# Side-chain changes at a nanobody interface with translationally-controlled tumor protein homolog

The target was translationally-controlled tumor protein homolog.

Target sequence: MKLYKDILTGDDVFTDANPIQLVDDIAYEVDCAMITIGSVNVDTGANASAEEAEEGVDDQAVQVNNVVDSCKLQPTNFDKKSYLTYLKGYMKAVKKELESTNPGRVEGFEKGAAAFAKKIVNNFKNYEFYTTESMNPDGIVLLLNYREDGVTPFFTVWKDGLKEEKL

Starting nanobody, numbered sequentially along the chain rather than by an antibody scheme: QVQLQESGGGLVQPGGSLRLSCAASGSSVIILIMGWYRQAPGKQREQVATIFLFGFPNYADSVKGRFTISRDNAKNTVYLQMNSLKPEDTAVYYCNAEYATDSSGNENSWGQGTQVTVSS

This is the structural model for those sequences.
Amino acid sequence: MKLYKDILTGDDVFTDANPIQLVDDIAYEVDCAMITIGSVNVDTGANASAEEAEEGVDDQAVQVNNVVDSCKLQPTNFDKKSYLTYLKGYMKAVKKELESTNPGRVEGFEKGAAAFAKKIVNNFKNYEFYTTESMNPDGIVLLLNYREDGVTPFFTVWKDGLKEEKL
Amino acid sequence: QVQLQESGGGLVQPGGSLRLSCAASGSSVIILIMGWYRQAPGKQREQVATIFLFGFPNYADSVKGRFTISRDNAKNTVYLQMNSLKPEDTAVYYCNAEYATDSSGNENSWGQGTQVTVSS
Repeated sequence: MKLYKDILTGDDVFTDANPIQLVDDIAYEVDCAMITIGSVNVDTGANASAEEAEEGVDDQAVQVNNVVDSCKLQPTNFDKKSYLTYLKGYMKAVKKELESTNPGRVEGFEKGAAAFAKKIVNNFKNYEFYTTESMNPDGIVLLLNYREDGVTPFFTVWKDGLKEEKL
Repeated sequence: QVQLQESGGGLVQPGGSLRLSCAASGSSVIILIMGWYRQAPGKQREQVATIFLFGFPNYADSVKGRFTISRDNAKNTVYLQMNSLKPEDTAVYYCNAEYATDSSGNENSWGQGTQVTVSS
């Protein structure tokens, strides 16, 4: 299993336990699933007393995004201006890392990042935003959207901001 | 709406240099991409060079290595340093800015153009 970490903070972002698609050689799209977590009612029907049967109902079961839950991703808010301001610093930091670790990638990153940022701005209203667990303001930001079926959540995550770790 | 003002065009000999400037003014918006396009008589307008908000340049193959685009975000100004000019570079050069608005989508503004002529 591969764990993808933020190259800037080292925080966990997602794993390949979810379907991953590379888009435009610049970003991963990670399909998510809504899962139910929380207490369940204890089935005491065969041997139950009435008191035991009622106790489990008070716990709330909630639906959560499985990637958000597994990597402890944190919701955040952006408008177009604040996102582009954040992205200015982030893209410079990622480029700096690439210049050190993979200088041959830099040109592809620059072209792809510019083109992909335009796509994000063109669809900005459709995104919800998440940070990693630490909420570091300089770290990677994940963009949540829904597939055309309206029910499948997916994250878009900048490929060059990630490092892989085999577990 | 963003307004663009180009300057720096003119007549130059082959092998010479020119520096174009384009200043953006108008509403308080973030300009994502600024760049230069050119149109020679009887041809379609073509991209020459663009530069993203973060300093990520992109060049047409015909000018790569000869032209350098740069951007001053504080002044909302883009520059095109054109070196080793050839007669084929003769065209009207247009500035373009693509910017984000509060509505969905991006908008574009174009300058009026500045003539560059490379001739002996």

All structures and effects on binding were computed, not measured.

## The CDR loops and the target's helical face

The first candidate carried L32D in CDR1, where the leucine lay against target L84 and V121. With this change, predicted binding to the target went down. The aspartate variant could not be placed reliably, but a charge probably suited these two aliphatic neighbours poorly.

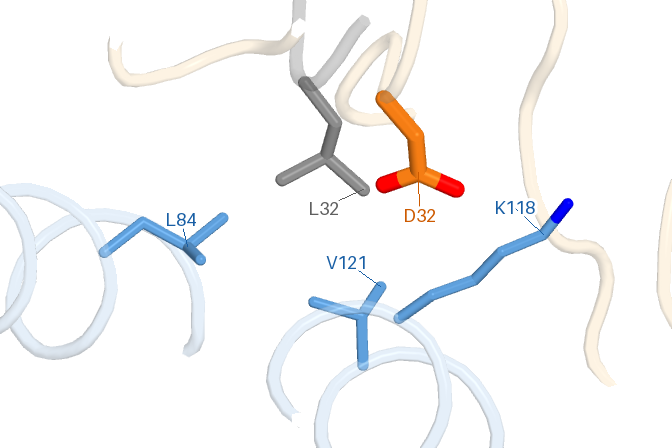
L32D beside target L84, K118 and V121, with the old side chain in gray, the new one in orange and target residues in blue. Here and below, any dashes link polar atoms that lie close in one sampled model; the text goes by what most predictions agree on, which may be fewer bonds.

D102E+S104T altered two CDR3 residues that both grazed target K80, with binder S104 also brushing target N122 and K125. The computed call was better, and this candidate became the reference. Both new side chains still only skimmed target K80, so the contacts did not explain the gain, and neither change could be credited alone.

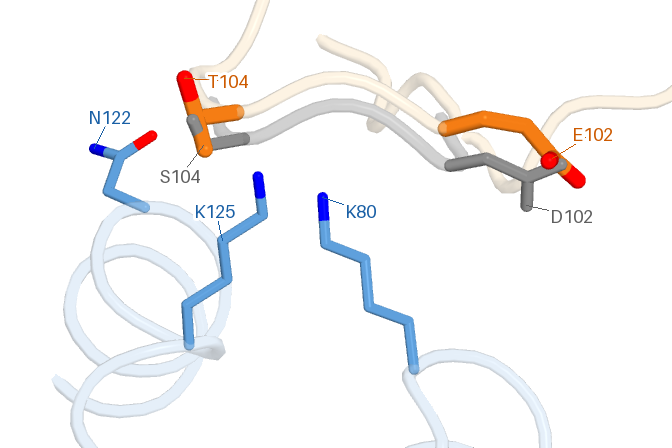
D102E+S104T near target K80, N122 and K125.

F52Y added a hydroxyl to a CDR2 ring resting on target A114 and A117. The model suggested that this left affinity lower than the reference's. No dependable binding geometry emerged. Alanines let a ring approach a helix closely, which may have left the hydroxyl without room or a polar partner.

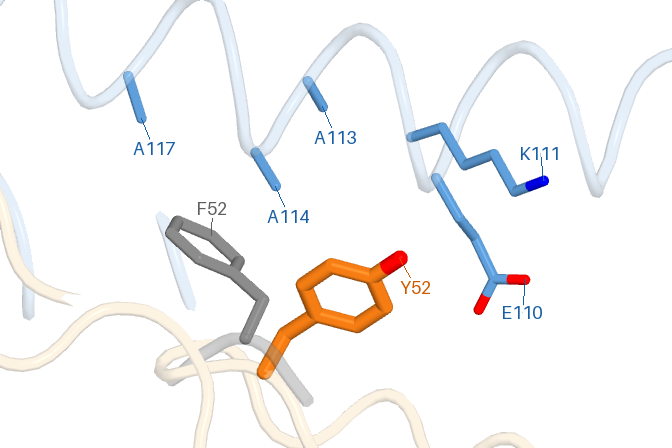
F52Y with target E110, K111, A113, A114 and A117.

E98L replaced a CDR3 glutamate that lay along target K118 and formed a salt bridge with it. The predicted effect was much weaker binding. The variant's position was uncertain, but lost charge pairing was a likely cause, since leucine can match only the hydrocarbon part of a lysine.

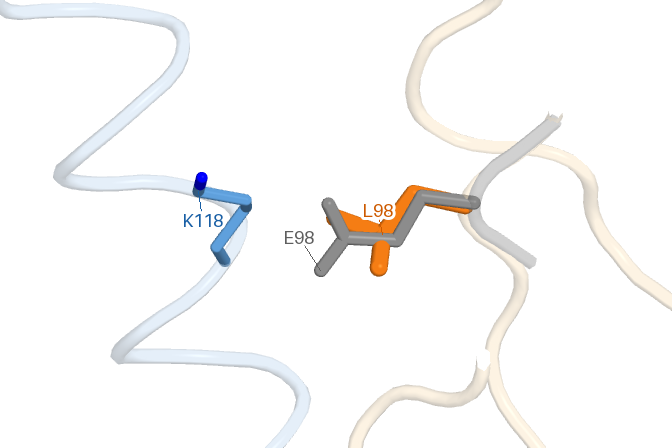
E98L next to target K118.

## CDR2 and the surface around target M91

Binder F56 contacted target M91, E110 and A113. When F56L was made, modelled binding dropped sharply. The complex was not predicted with confidence. Because leucine is also hydrophobic, the position appeared to need the ring's size or flat shape as well.

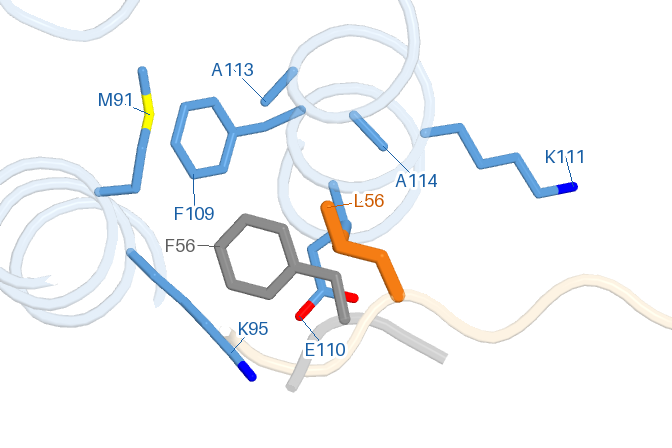
F56L among target residues including M91, E110 and A113.

F54L+N58S shortened two CDR2 side chains: F54, which sat on target L87, K88 and M91, and N58, which just reached target K111. The prediction for the pair was worse, and it yielded no trustworthy arrangement. Reduced coverage of the hydrophobic patch was a plausible cause, although the two changes were not separated.

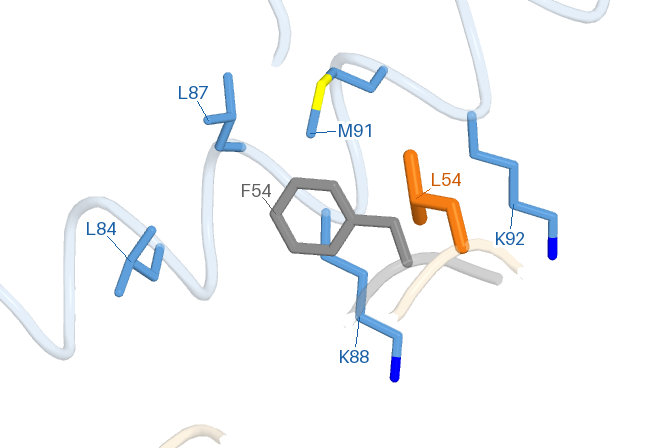
The F54L change with target L84, L87, K88, M91 and K92.

P57I replaced a CDR2 proline that had no consistent contact with the target. The model put affinity higher than before, and the change joined D102E+S104T in the reference. The isoleucine made no lasting contact either. However, binder F56 traded target M91 and A113 for K111, and binder E102 settled against target D79 despite their like charges. Removing the proline's backbone constraint may have helped indirectly by letting the loop adjust.

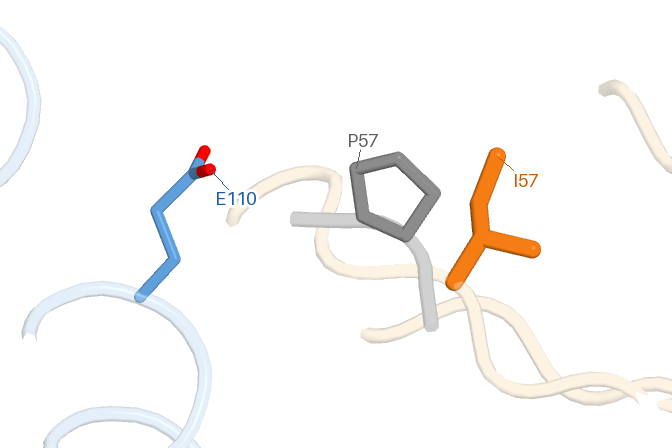
P57I shown with target E110.

F54K put a lysine in place of the ring that now covered target L87, K88, M91 and A117. Binding was expected to become much weaker, and no convincing placement was found. A flexible, positive side chain presumably fitted badly on a largely nonpolar patch bordered by target K88.

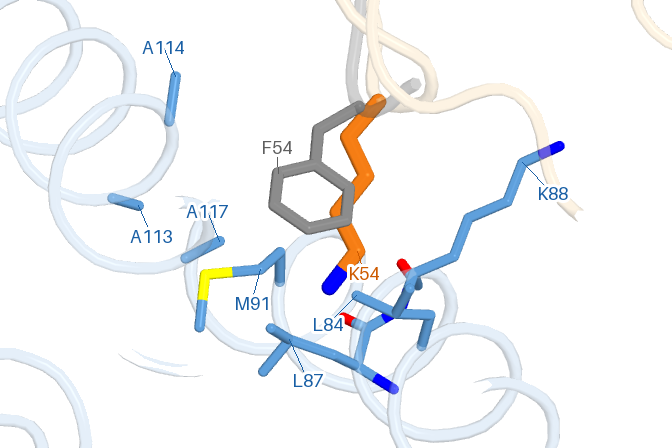
F54K laid onto the earlier design's pose, with target residues including L87, K88, M91 and A117.

## CDR1 and CDR3 around target K118 and V121

L32H changed the CDR1 leucine that still rested on target L84 and V121. With histidine there, predicted binding fell steeply, and the bound structure was left in doubt. Together with L32D, this suggested that the site favored an aliphatic side chain over a polar one.

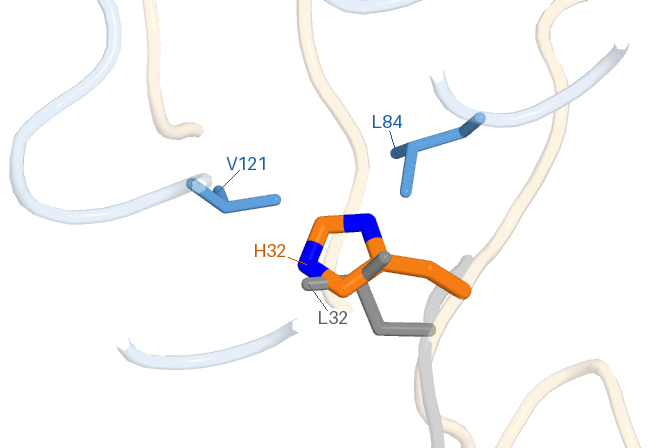
L32H beside target L84 and V121.

I33E altered the next CDR1 residue, an isoleucine that leaned on target K118. The computed call was far better, and the change was carried into the reference. Glutamate kept that contact and added a salt bridge, so target K118 was now paired with both binder E33 and E98, the likely source of the gain. Binder L32 also reached target K118, binder F54 reached target L84, and binder N58 took over from F56 against target K111.

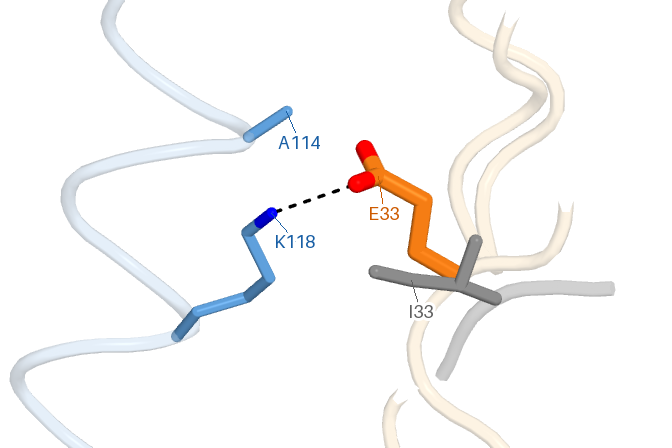
I33E with target A114 and K118.

E98P+G105A changed two CDR3 residues, the glutamate bridged to target K118 and a glycine in glancing contact with target N122. The model indicated an affinity far below the reference's. Binder A105 nestled against target N122, but the proline held no stable contact, and binder E102 lost its packing against target D79 and K80 and its hydrogen bond to the K80 backbone. The missing salt bridge probably contributed, perhaps along with a distorted loop, though neither change was tested alone.

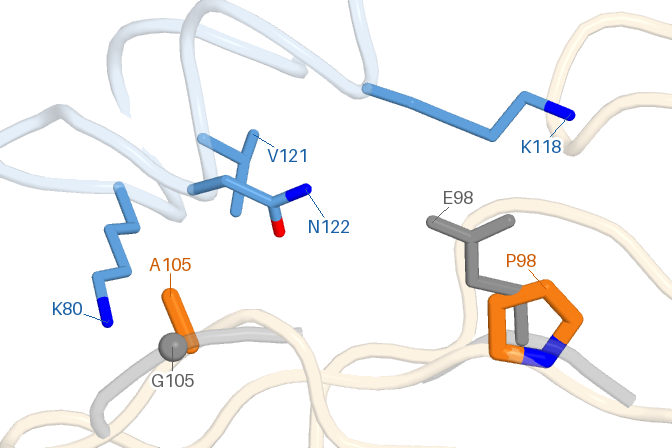
E98P+G105A with target K80, K118, V121 and N122.

E98F exchanged the same salt-bridging glutamate for an aromatic residue. The expected result was much weaker binding. The ring still lay against target K118 but could not pair with its charge. As with leucine and proline, this pointed to a need for the carboxylate, even with binder E33 present.

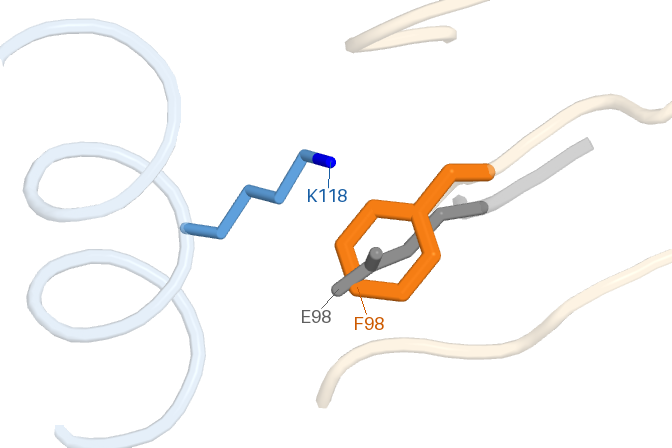
E98F next to target K118.

## CDR2 along the target helices and CDR3 near target D79

F56E+E102D changed the CDR2 ring, by then touching target M91 and E110, and shortened a CDR3 glutamate. The latter lay against target D79 and K80 and hydrogen-bonded to the backbone of target K80 and K81. With both changes made, computed binding went down markedly.

The binder shifted, bringing its E56 against target A114, A115 and K118, while its D102 only grazed target D79 and K81. Binder L32, L53 and N58 lost their respective contacts with target K118, L84 and K111. Loss of the ring was a plausible cause, in line with F56L, but E102D may have shared in it.

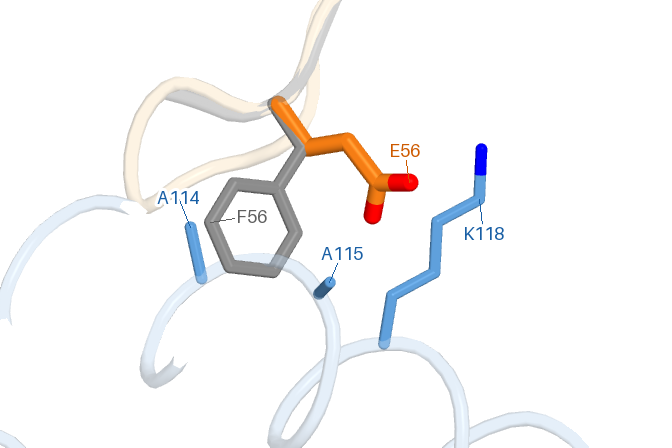
F56E with target A114, A115 and K118, the old binder laid onto the new pose.

L53Q+F54Y made two CDR2 residues more polar. The leucine had touched target L84, and the phenylalanine had spanned target L84, L87, K88 and M91. The modelled verdict was worse. Tyrosine retained the ring's contacts and added a hydrogen bond to the backbone of target L84, whereas glutamine scarcely reached that residue. Lost hydrophobic contact may have outweighed the new bond, but a cost from the tyrosine could not be excluded.

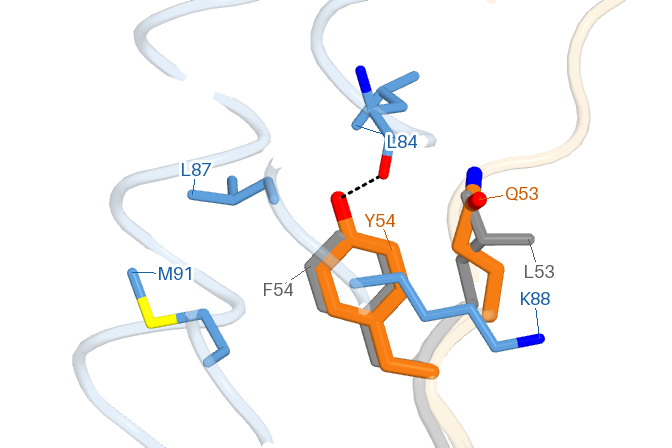
L53Q+F54Y with target L84, L87, K88 and M91.

N58D placed an acid where the CDR2 asparagine met target K111. The model suggested that affinity stayed about where it was, and the change was not kept. Aspartate preserved the contact and formed a salt bridge with the lysine. That pairing may have only just repaid the cost of drawing two charges out of water.

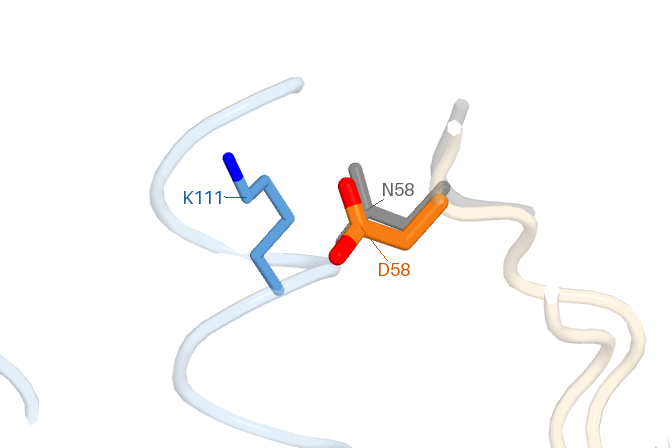
N58D next to target K111.

## CDR3 beside target N122

N106K replaced an asparagine that hydrogen-bonded to the backbone of target K118, rested on target N122 and bonded to that residue through its own backbone. The predicted effect was far weaker binding. Lysine kept the backbone bond to target N122 and lay against target K118, but no longer hydrogen-bonded to it. Binder L32, F52 and F54 also parted from target K118, A117 and L84, respectively. The lost bond probably mattered, and a positive charge beside the target lysine may have added to the cost.

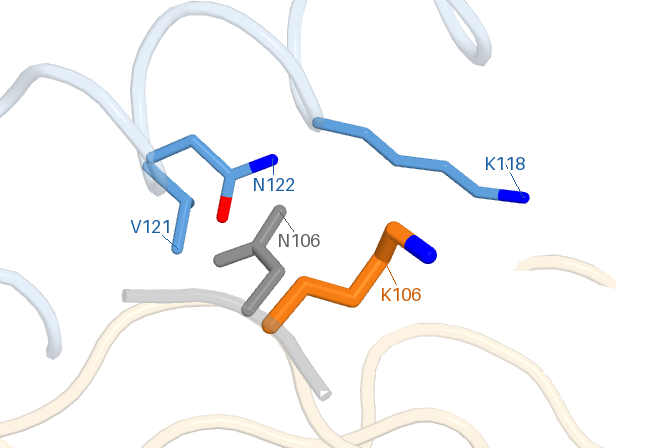
N106K with target K118, V121 and N122.

S103G+N106A trimmed that same asparagine along with a CDR3 serine that had no persistent target contact. When both were made, predicted binding declined steeply. The glycine remained uninvolved, and the alanine retained only the backbone bond to target N122. Binder L32 lost target K118, binder F54 lost target L84, and binder E102 lost its bond to the backbone of target K81. The parallel with N106K implicated the asparagine's amide, although added flexibility from glycine could also have contributed.

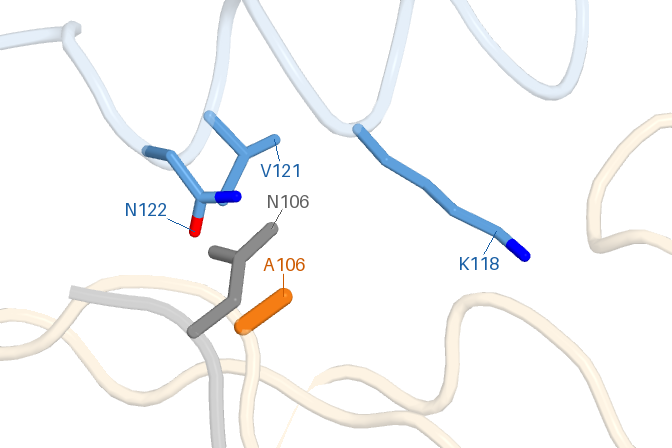
The N106A change with target K118, V121 and N122.

## The interface as a whole

The best design carried I33E+P57I+D102E+S104T. It was predicted to bind far better than the starting nanobody, and its interface was modelled with confidence.

Final sequence: QVQLQESGGGLVQPGGSLRLSCAASGSSVIILEMGWYRQAPGKQREQVATIFLFGFINYADSVKGRFTISRDNAKNTVYLQMNSLKPEDTAVYYCNAEYATESTGNENSWGQGTQVTVSS

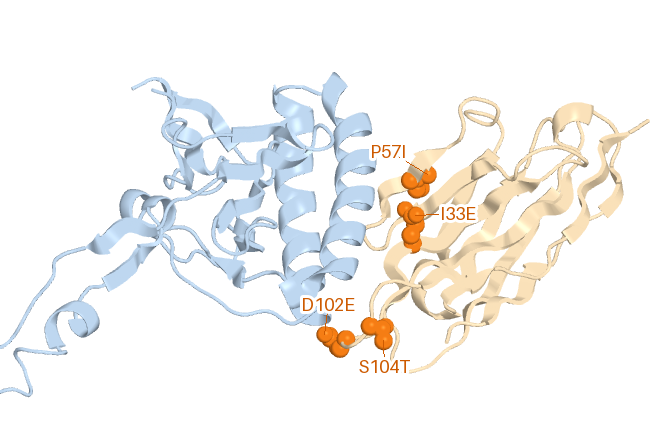
The final complex, with the target in pale blue, the binder in pale orange and side chains that differ from the start as orange spheres.

The predictions favored a binder organized around target K118, with glutamates at binder positions 33 and 98 pairing with its charge and an asparagine at 106 bonding to its backbone. They also favored nonpolar cover for the target helices: leucine at binder position 32 against target L84 and V121, and phenylalanines at 52, 54 and 56 over target A114, A117, L87 and M91. Binder L53 extended that cover. Isoleucine was preferred to proline at binder position 57 without a direct contact, while binder E102 and T104 were supported only as a pair.

The predictions disfavored polar residues at binder position 32, a hydroxyl on the ring at 52, loss of the rings at 54 and 56, and removal of the acid at 98 or the amide at 106. Added charge pairing was not rewarded everywhere: an acid facing target K118 greatly improved predicted binding, whereas one facing target K111 left it about the same.